Engineer: The target is phosphocarrier protein NPr: MTKFSLEIVNIKGLHARASAKLVEVVEGFDASAEVSKDGMSASGDSIMGLLMLAASKGSFIEVETDGPDADALAEALTALVANRFGEET

The starting nanobody, numbered sequentially along its chain, is: QLQLVETGGGLVKPGGSLRLSCVVSGFPISKYFMAWVRQAPGKELEWVSSIFEIIGVIYYEDSVKGRFTISTDNAKNTLYLQMSSLKPEDTAVYYCARLRYLGNELEIVHWGQGTQVTVSS

Structure prediction before any mutation:
């Protein structure tokens, strides 16, 4: 189990395409992620749940990973968010 | 058993090329943040290039950008560094490394024995 905080840095934040990319990365690991913001939580395998968090640029999400690949997934999510979910802006 | 083994170093003249290889066992390189770092005699370790294949990112230190290319072969679990237009200041021991990037912290957690690159006229 790994807990960490990530700042949203892309202009559109955790919108539909960013949420889909996050889910896609999570599915590549033998692990699960729980993503939280402002007292609300969503599974890292639920695009709709992630969208409901409404995480905008400059806000922080709290992430908890669990499972055999929990540490590897945590590192991948850290890099994914820092790279703006693959978006130019 | 986890192991990173660098090969491909050698002596080349300025302007020359070398290709470094790092064969990794014990973990799949595609799922981890991988890097080449180097240490010149009497100097501190310097980050050169890194790749995090599963999220599709590649980074280069400014002085090697356009001259060096990092890549992987996942079937062989091997990391590469293609170096061209080599300069005397590229002389160093080159290490293959696995980085840990979590939150806002970055550290080297595994590295190999290194391979010597010497650029001299």
């Amino acid at each position: 189990m790994t807990k960490f905080s990530l700042e949203i840095v892309n202009i559109k934040g955790l919108h539909a395409r960013a949420s889909a990319k996050l889910v896609e990365v999570v599915e590549g690991f033998d692990a699960s992620a729980e993503v939280s913001k402002d007292g609300m939580s969503a599974s890292g395998d639920s695009i709709m749940g992630l969208l409901m968090l409404a995480a905008s640029k400059g806000s922080f999400i709290e992430v908890e990973t669990d499972g055999p690949d929990a540490d590897a997934l945590a590192e991948a999510l850290t890099a994914l968010v820092a790279n703006r979910f693959g978006e130019e802006t | 058993q986890l192991q990173l083994v660098e090969t491909g170093g050698g002596l080349v003249k300025p302007g020359g090329s070398l290709r470094l290889s790092c064969v990794v066992s014990g973990f799949p390189i595609s799922k981890y943040f991988m890097a080449w770092v180097r240490q010149a005699p009497g100097k501190e370790l310097e980050w050169v290039s890194s790749i995090f294949e599963i999220i599709g990112v590649i980074y280069y230190e400014d002085s090697v950008k356009g001259r060096f290319t990092i890549s992987t072969d996942n079937a062989k679990n091997t990391l590469y560094l293609q170096m061209s237009s080599l300069k005397p200041e590229d002389t160093a021991v080159y290490y293959c490394a696995r980085l840990r990037y979590l939150g806002n912290e970055l550290e080297i957690v595994h590295w190999g024995q290194g391979t010597q690159v010497t650029v001299s006229s």

Analyst: All structures and binding effects here are predictions rather than measurements, and they may be mistaken.

Engineer: The first round is I55F, in the binder's CDR2. How does it fare?

Analyst: I55F is a large predicted loss. The original isoleucine rests against target residues V25, A76, A79 and L80, a nonpolar patch on the helices. With phenylalanine, the nanobody has no reliable placement on NPr, so there are no new contacts to inspect. The rigid ring is probably too bulky for that patch.

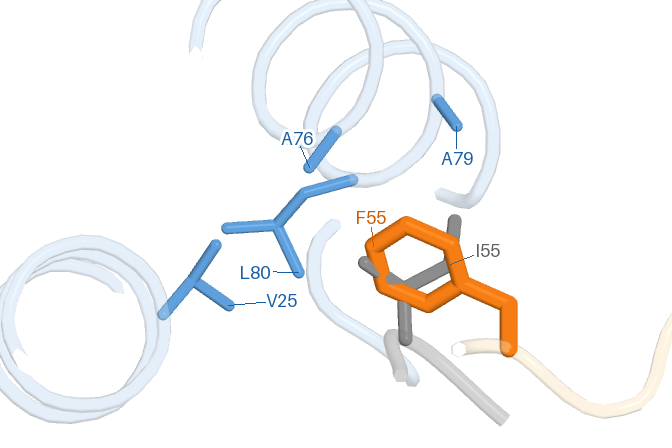
I55F beside target V25, A76, A79 and L80, with the old side chain gray, the new one orange and the target's residues blue. Each close-up shows one of several predicted models, with close polar atoms joined by dashes; the text counts only contacts that most of the models share.

Engineer: What about F52E, in the same loop?

Analyst: Predicted binding is weaker than for the baseline, which is still the starting design. Binder F52 lies across the target's helical residues E75, A76 and A79, whereas the glutamate variant yields no trustworthy complex. Removing the ring and putting a negative charge near target E75 could both contribute.

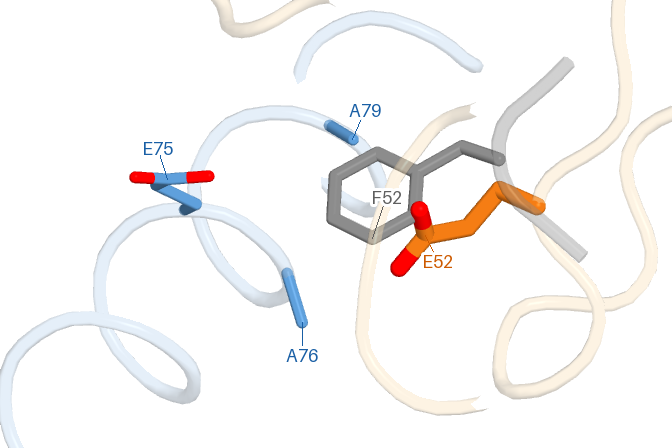
F52E with target residues E75, A76 and A79.

Engineer: Next door, E53D shortens an acidic side chain. Does that matter?

Analyst: Predicted binding is essentially unchanged, and the baseline keeps E53. Neither side chain makes a consistent contact with NPr, which may explain the tolerance. Elsewhere, binder R100 stops touching target E75, with no evident net cost.

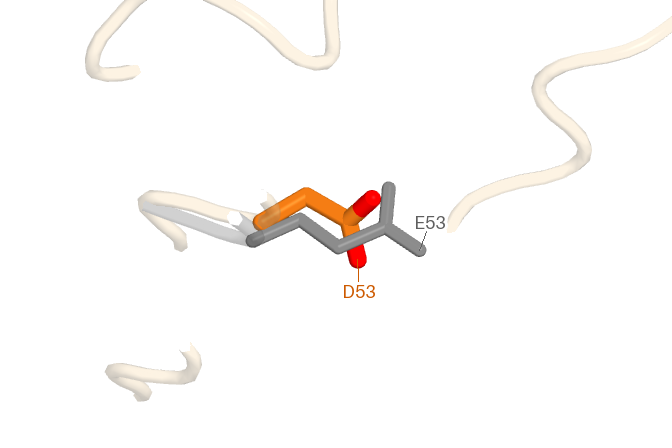
E53D, with no target residue near enough to be drawn.

Engineer: What does L99I do in CDR3?

Analyst: It underperforms in silico. Binder L99 only grazes target E75, and the isoleucine variant cannot be placed with confidence, so the contacts do not explain the loss. One possibility is that branching closer to the backbone disturbs the shape of CDR3.

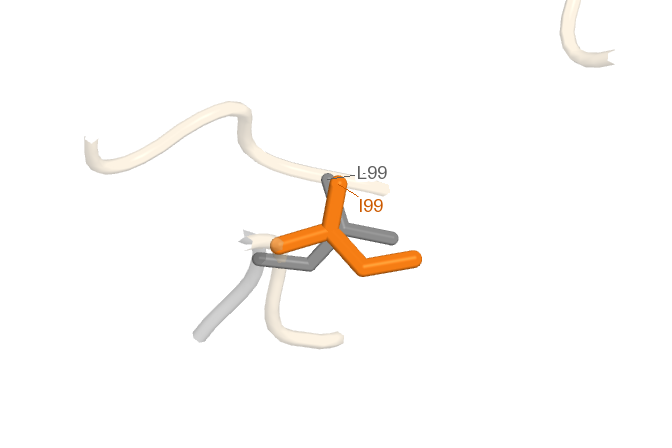
L99I, with no target residue within drawing range.

Engineer: And K31P, in CDR1?

Analyst: That variant is a far poorer predicted binder. Binder K31 reaches two target loop residues, leaning on F29 and forming a salt bridge with D69. No dependable binding mode emerges with proline. It removes the long, charged side chain and also restricts the backbone, and either change might be responsible.

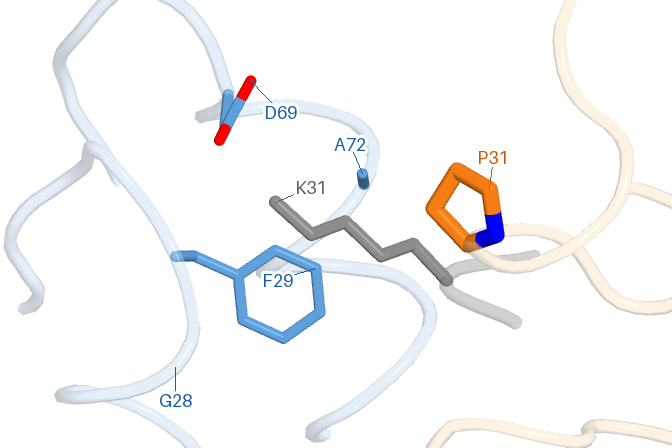
K31P near target G28, F29, D69 and A72.

Engineer: Back at binder position 55, how does I55V compare?

Analyst: I55V is a predicted gain and becomes the baseline. Valine keeps the contacts with target A76, A79 and L80 and gives up the one with V25. It is nonpolar and branched like isoleucine but one carbon smaller, so it may let CDR2 settle more comfortably against the helix.

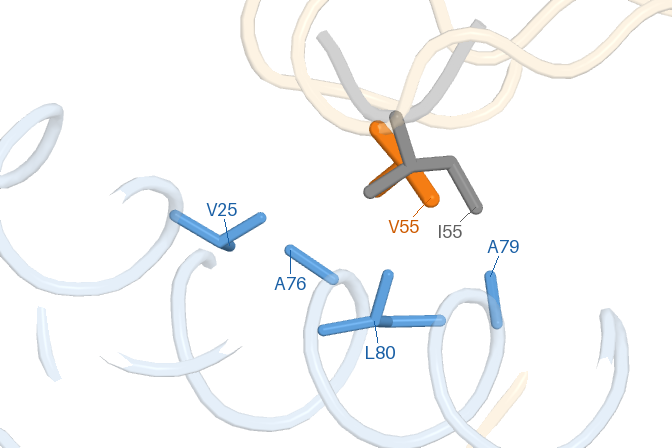
I55V with target residues V25, A76, A79 and L80.

Engineer: From that baseline, what happens with V55W?

Analyst: Predicted binding is much weaker, so valine stays. Its fit against target A76, A79 and L80 gives way to an uncertain placement of the whole nanobody. Together with I55F, this suggests that the patch has room for a compact aliphatic group and too little for an aromatic ring.

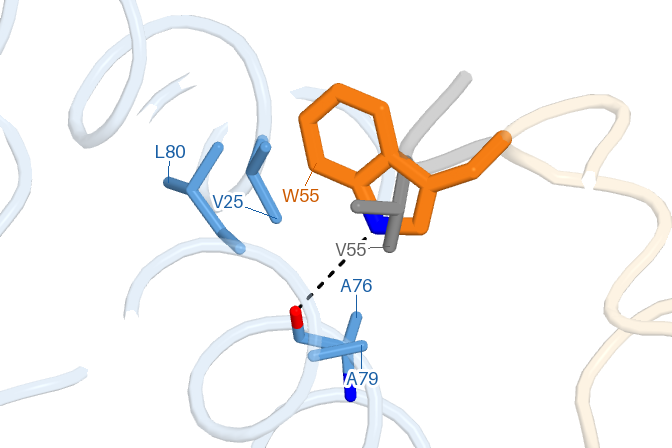
V55W beside target V25, A76, A79 and L80.

Engineer: How does the F52L round turn out?

Analyst: F52L is far inferior by the score. Where phenylalanine covers target E75, A76 and A79, leucine reaches only A76. Binder V55 picks up target V25, but CDR3 suffers: R98 loses its salt bridge to target E75, R100 comes away from that same glutamate, and Y101 leaves target T78. The ring therefore seems to help seat the neighboring loop as well as making its own contacts.

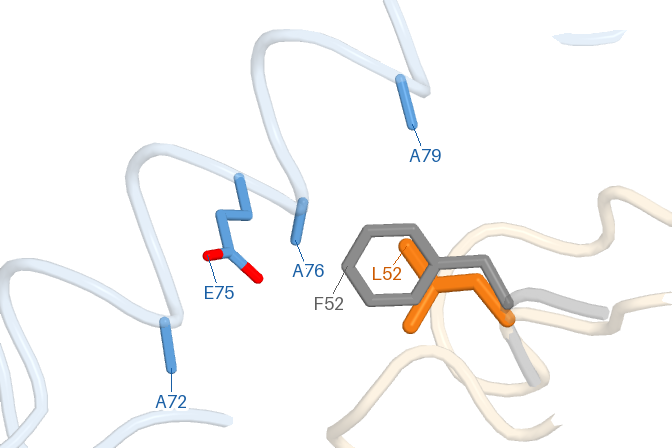
F52L with target residues A72, E75, A76 and A79.

Engineer: What is the effect of Y101A, in CDR3?

Analyst: It brings a large predicted loss. The binder's tyrosine lies along target T78, A79 and A82, while alanine merely brushes T78. A lone methyl group is apparently too short to cover this stretch of the target.

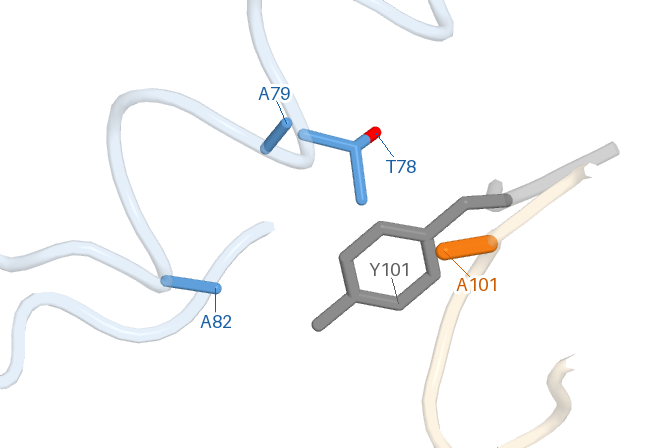
Y101A facing target T78, A79 and A82.

Engineer: And the adjacent mutation, R100L?

Analyst: It underperforms badly in silico. Both arginine and leucine rest against target E75, so the contacts alone do not account for the difference. A positive charge near that glutamate may help even without a direct salt bridge, and leucine offers none.

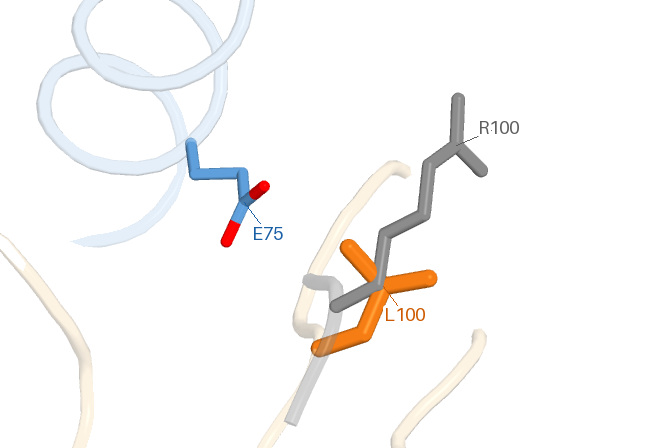
R100L next to target E75.

Engineer: What does histidine do at binder position 52, in F52H?

Analyst: F52H is a poorer predicted binder than the baseline. Phenylalanine's packing on target E75, A76 and A79 is replaced by glancing contact with F29 and A76. Binder K31 gains packing against target D69, while binder V55 loses target A79. The smaller, more polar ring probably covers the helix's alanines less well.

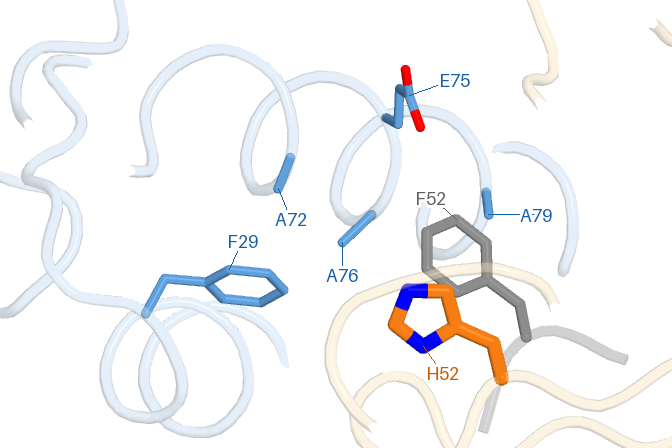
F52H among target residues F29, A72, E75, A76 and A79.

Engineer: How does Y101I fare?

Analyst: Y101I outperforms the baseline in silico and is carried forward alongside I55V. Isoleucine retains target T78 and A79 and trades A82 for E75. Given the alanine result, this position appears to need enough bulk to meet the helix, which a branched aliphatic side chain can supply without tyrosine's ring or hydroxyl.

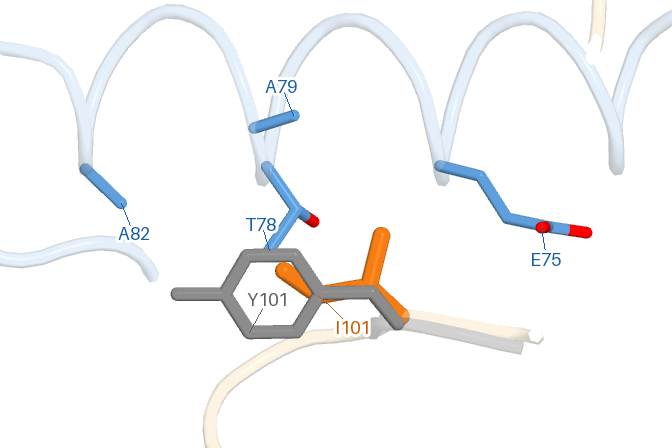
Y101I with target residues E75, T78, A79 and A82.

Engineer: F52Y adds a hydroxyl to the binder's ring. What is the result?

Analyst: Predicted binding is far weaker. Tyrosine still covers target E75, A76 and A79, and adds hydrogen bonds to the backbone of E75 and A76. Binder R100 also gains a salt bridge to E75. However, binder I101 loses target E75, binder L102 loses target F4, and the backbone of binder G103 no longer bonds to target T78. Accommodating the hydroxyl may displace CDR3, at a cost the new polar bonds do not repay.

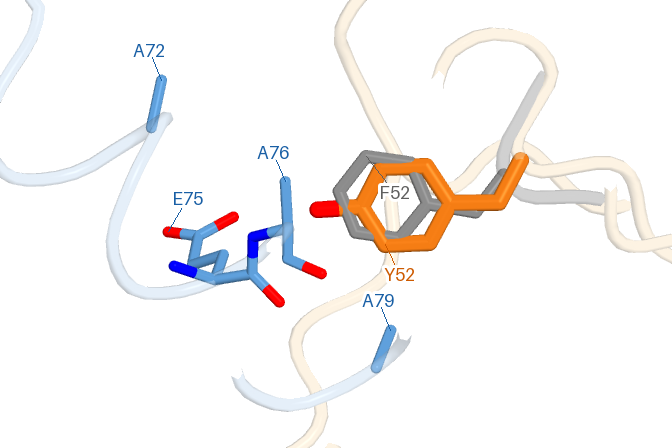
F52Y beside target A72, E75, A76 and A79.

Engineer: What about R98H, in CDR3?

Analyst: R98H is much inferior by the score. The binder's arginine forms a salt bridge with target E75, and the histidine variant has no convincing bound arrangement. Histidine is shorter and mostly uncharged at neutral pH, so it probably cannot maintain that pairing.

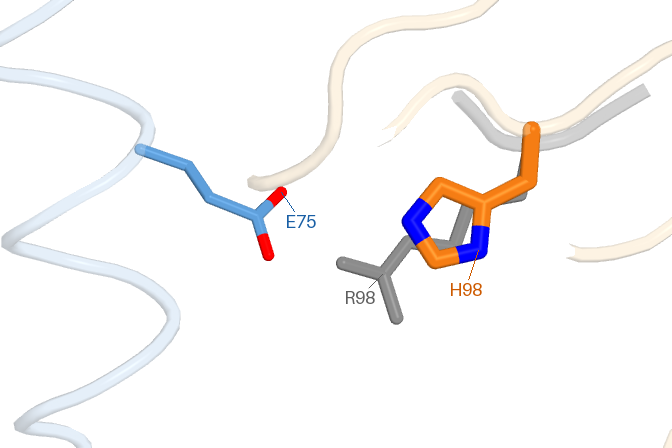
R98H near target E75.

Engineer: G103Q introduces a side chain further along that loop. How does it do?

Analyst: The predicted loss is large. Binder G103 hydrogen-bonds through its backbone to target T78, whereas glutamine finds no lasting contact. Binder I101 also separates from target E75 and T78, and binder L102 from target F4. Glycine may permit a backbone turn or a close approach that holds this whole segment in place.

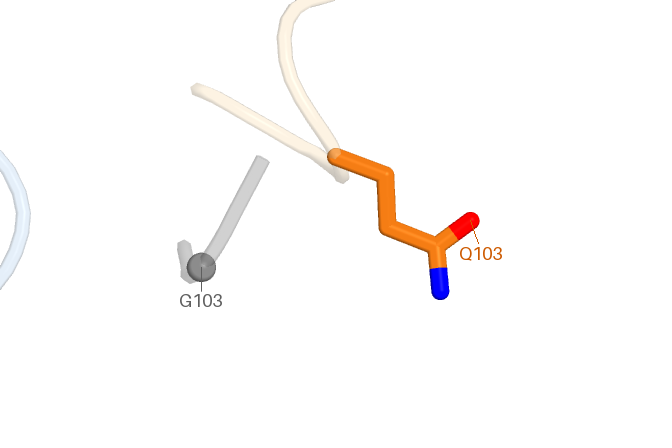
G103Q, with the old binder laid onto the new pose and no target residue close enough to be drawn.

Engineer: What happens with L102A?

Analyst: It makes a much poorer predicted binder. In the baseline, binder L102 spans the target's strand residues T2 and F4 and its helical A74. With alanine, the nanobody's position becomes uncertain. Leucine likely serves as a nonpolar anchor between strand and helix, and a methyl group lacks that reach.

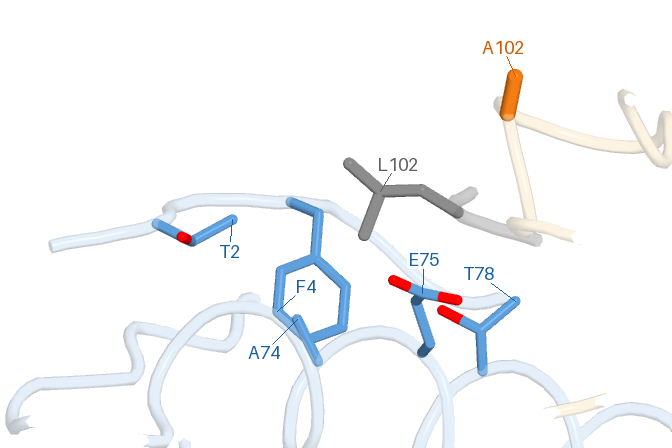
L102A, with the variant laid onto the earlier design's pose beside target T2, F4, A74, E75 and T78.

Engineer: And V57A, in CDR2?

Analyst: Predicted binding is stronger, and V57A joins the baseline. Alanine touches the target's helical N83 just as valine does, and binder Y59 now forms a hydrogen bond with N83. Trimming the side chain plausibly gives the tyrosine and asparagine room to meet.

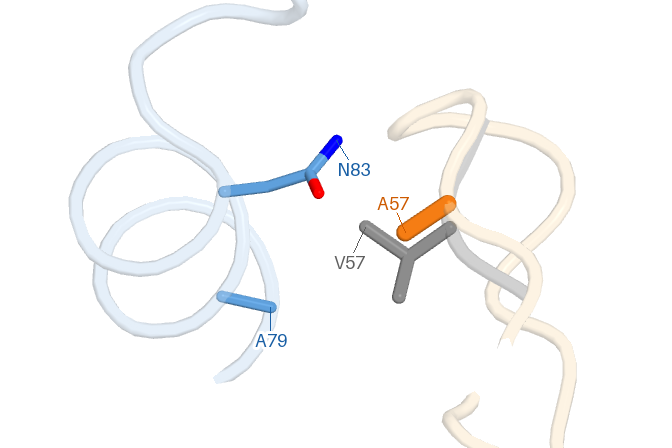
V57A with target residues A79 and N83.

Engineer: Which design comes out best overall?

Analyst: The one carrying I55V+V57A+Y101I, which is a far better predicted binder than the start and has a confidently modelled interface. Its sequence is: QLQLVETGGGLVKPGGSLRLSCVVSGFPISKYFMAWVRQAPGKELEWVSSIFEIVGAIYYEDSVKGRFTISTDNAKNTLYLQMSSLKPEDTAVYYCARLRILGNELEIVHWGQGTQVTVSS

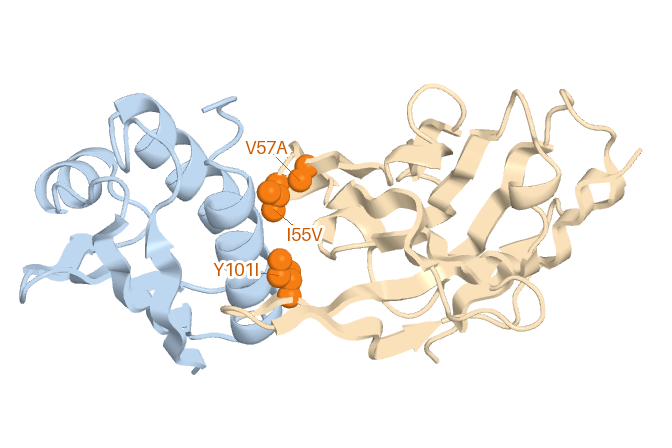
The whole final complex, with the target pale blue, the binder pale orange and the side chains changed by I55V+V57A+Y101I as orange spheres.

Engineer: So what does NPr want from a binder?

Analyst: The predictions favor CDR2 and CDR3 fitting closely together over the target's helical surface from A72 to N83. In CDR2, that means phenylalanine at 52 over target E75, A76 and A79, and a compact nonpolar valine at 55 against target A76, A79 and L80. A small alanine suits 57, with binder Y59 hydrogen-bonding to target N83.

In CDR3, they favor arginine at both 98 and 100 beside target E75, with R98 making the salt bridge. Position 101 needs a substantial side chain, and isoleucine is the best of those tried. Leucine at 102 reaches target F4 and A74 in the final model, and glycine at 103 keeps the backbone bond to target T78. In CDR1, lysine is preferred to proline at 31, although in the final model it touches target F29 and bonds to the backbone of target G28 rather than pairing with D69.

The predictions argue against aromatic bulk at binder position 55, alanine at 101 or 102, glutamine at 103, isoleucine at 99 and removing the charge at 98 or 100. Every replacement tried for F52 is a predicted loss, with the seemingly conservative leucine and tyrosine costing most. Extra hydrogen bonds or salt bridges do not appear worthwhile here if they come at the expense of CDR3's fit against the target.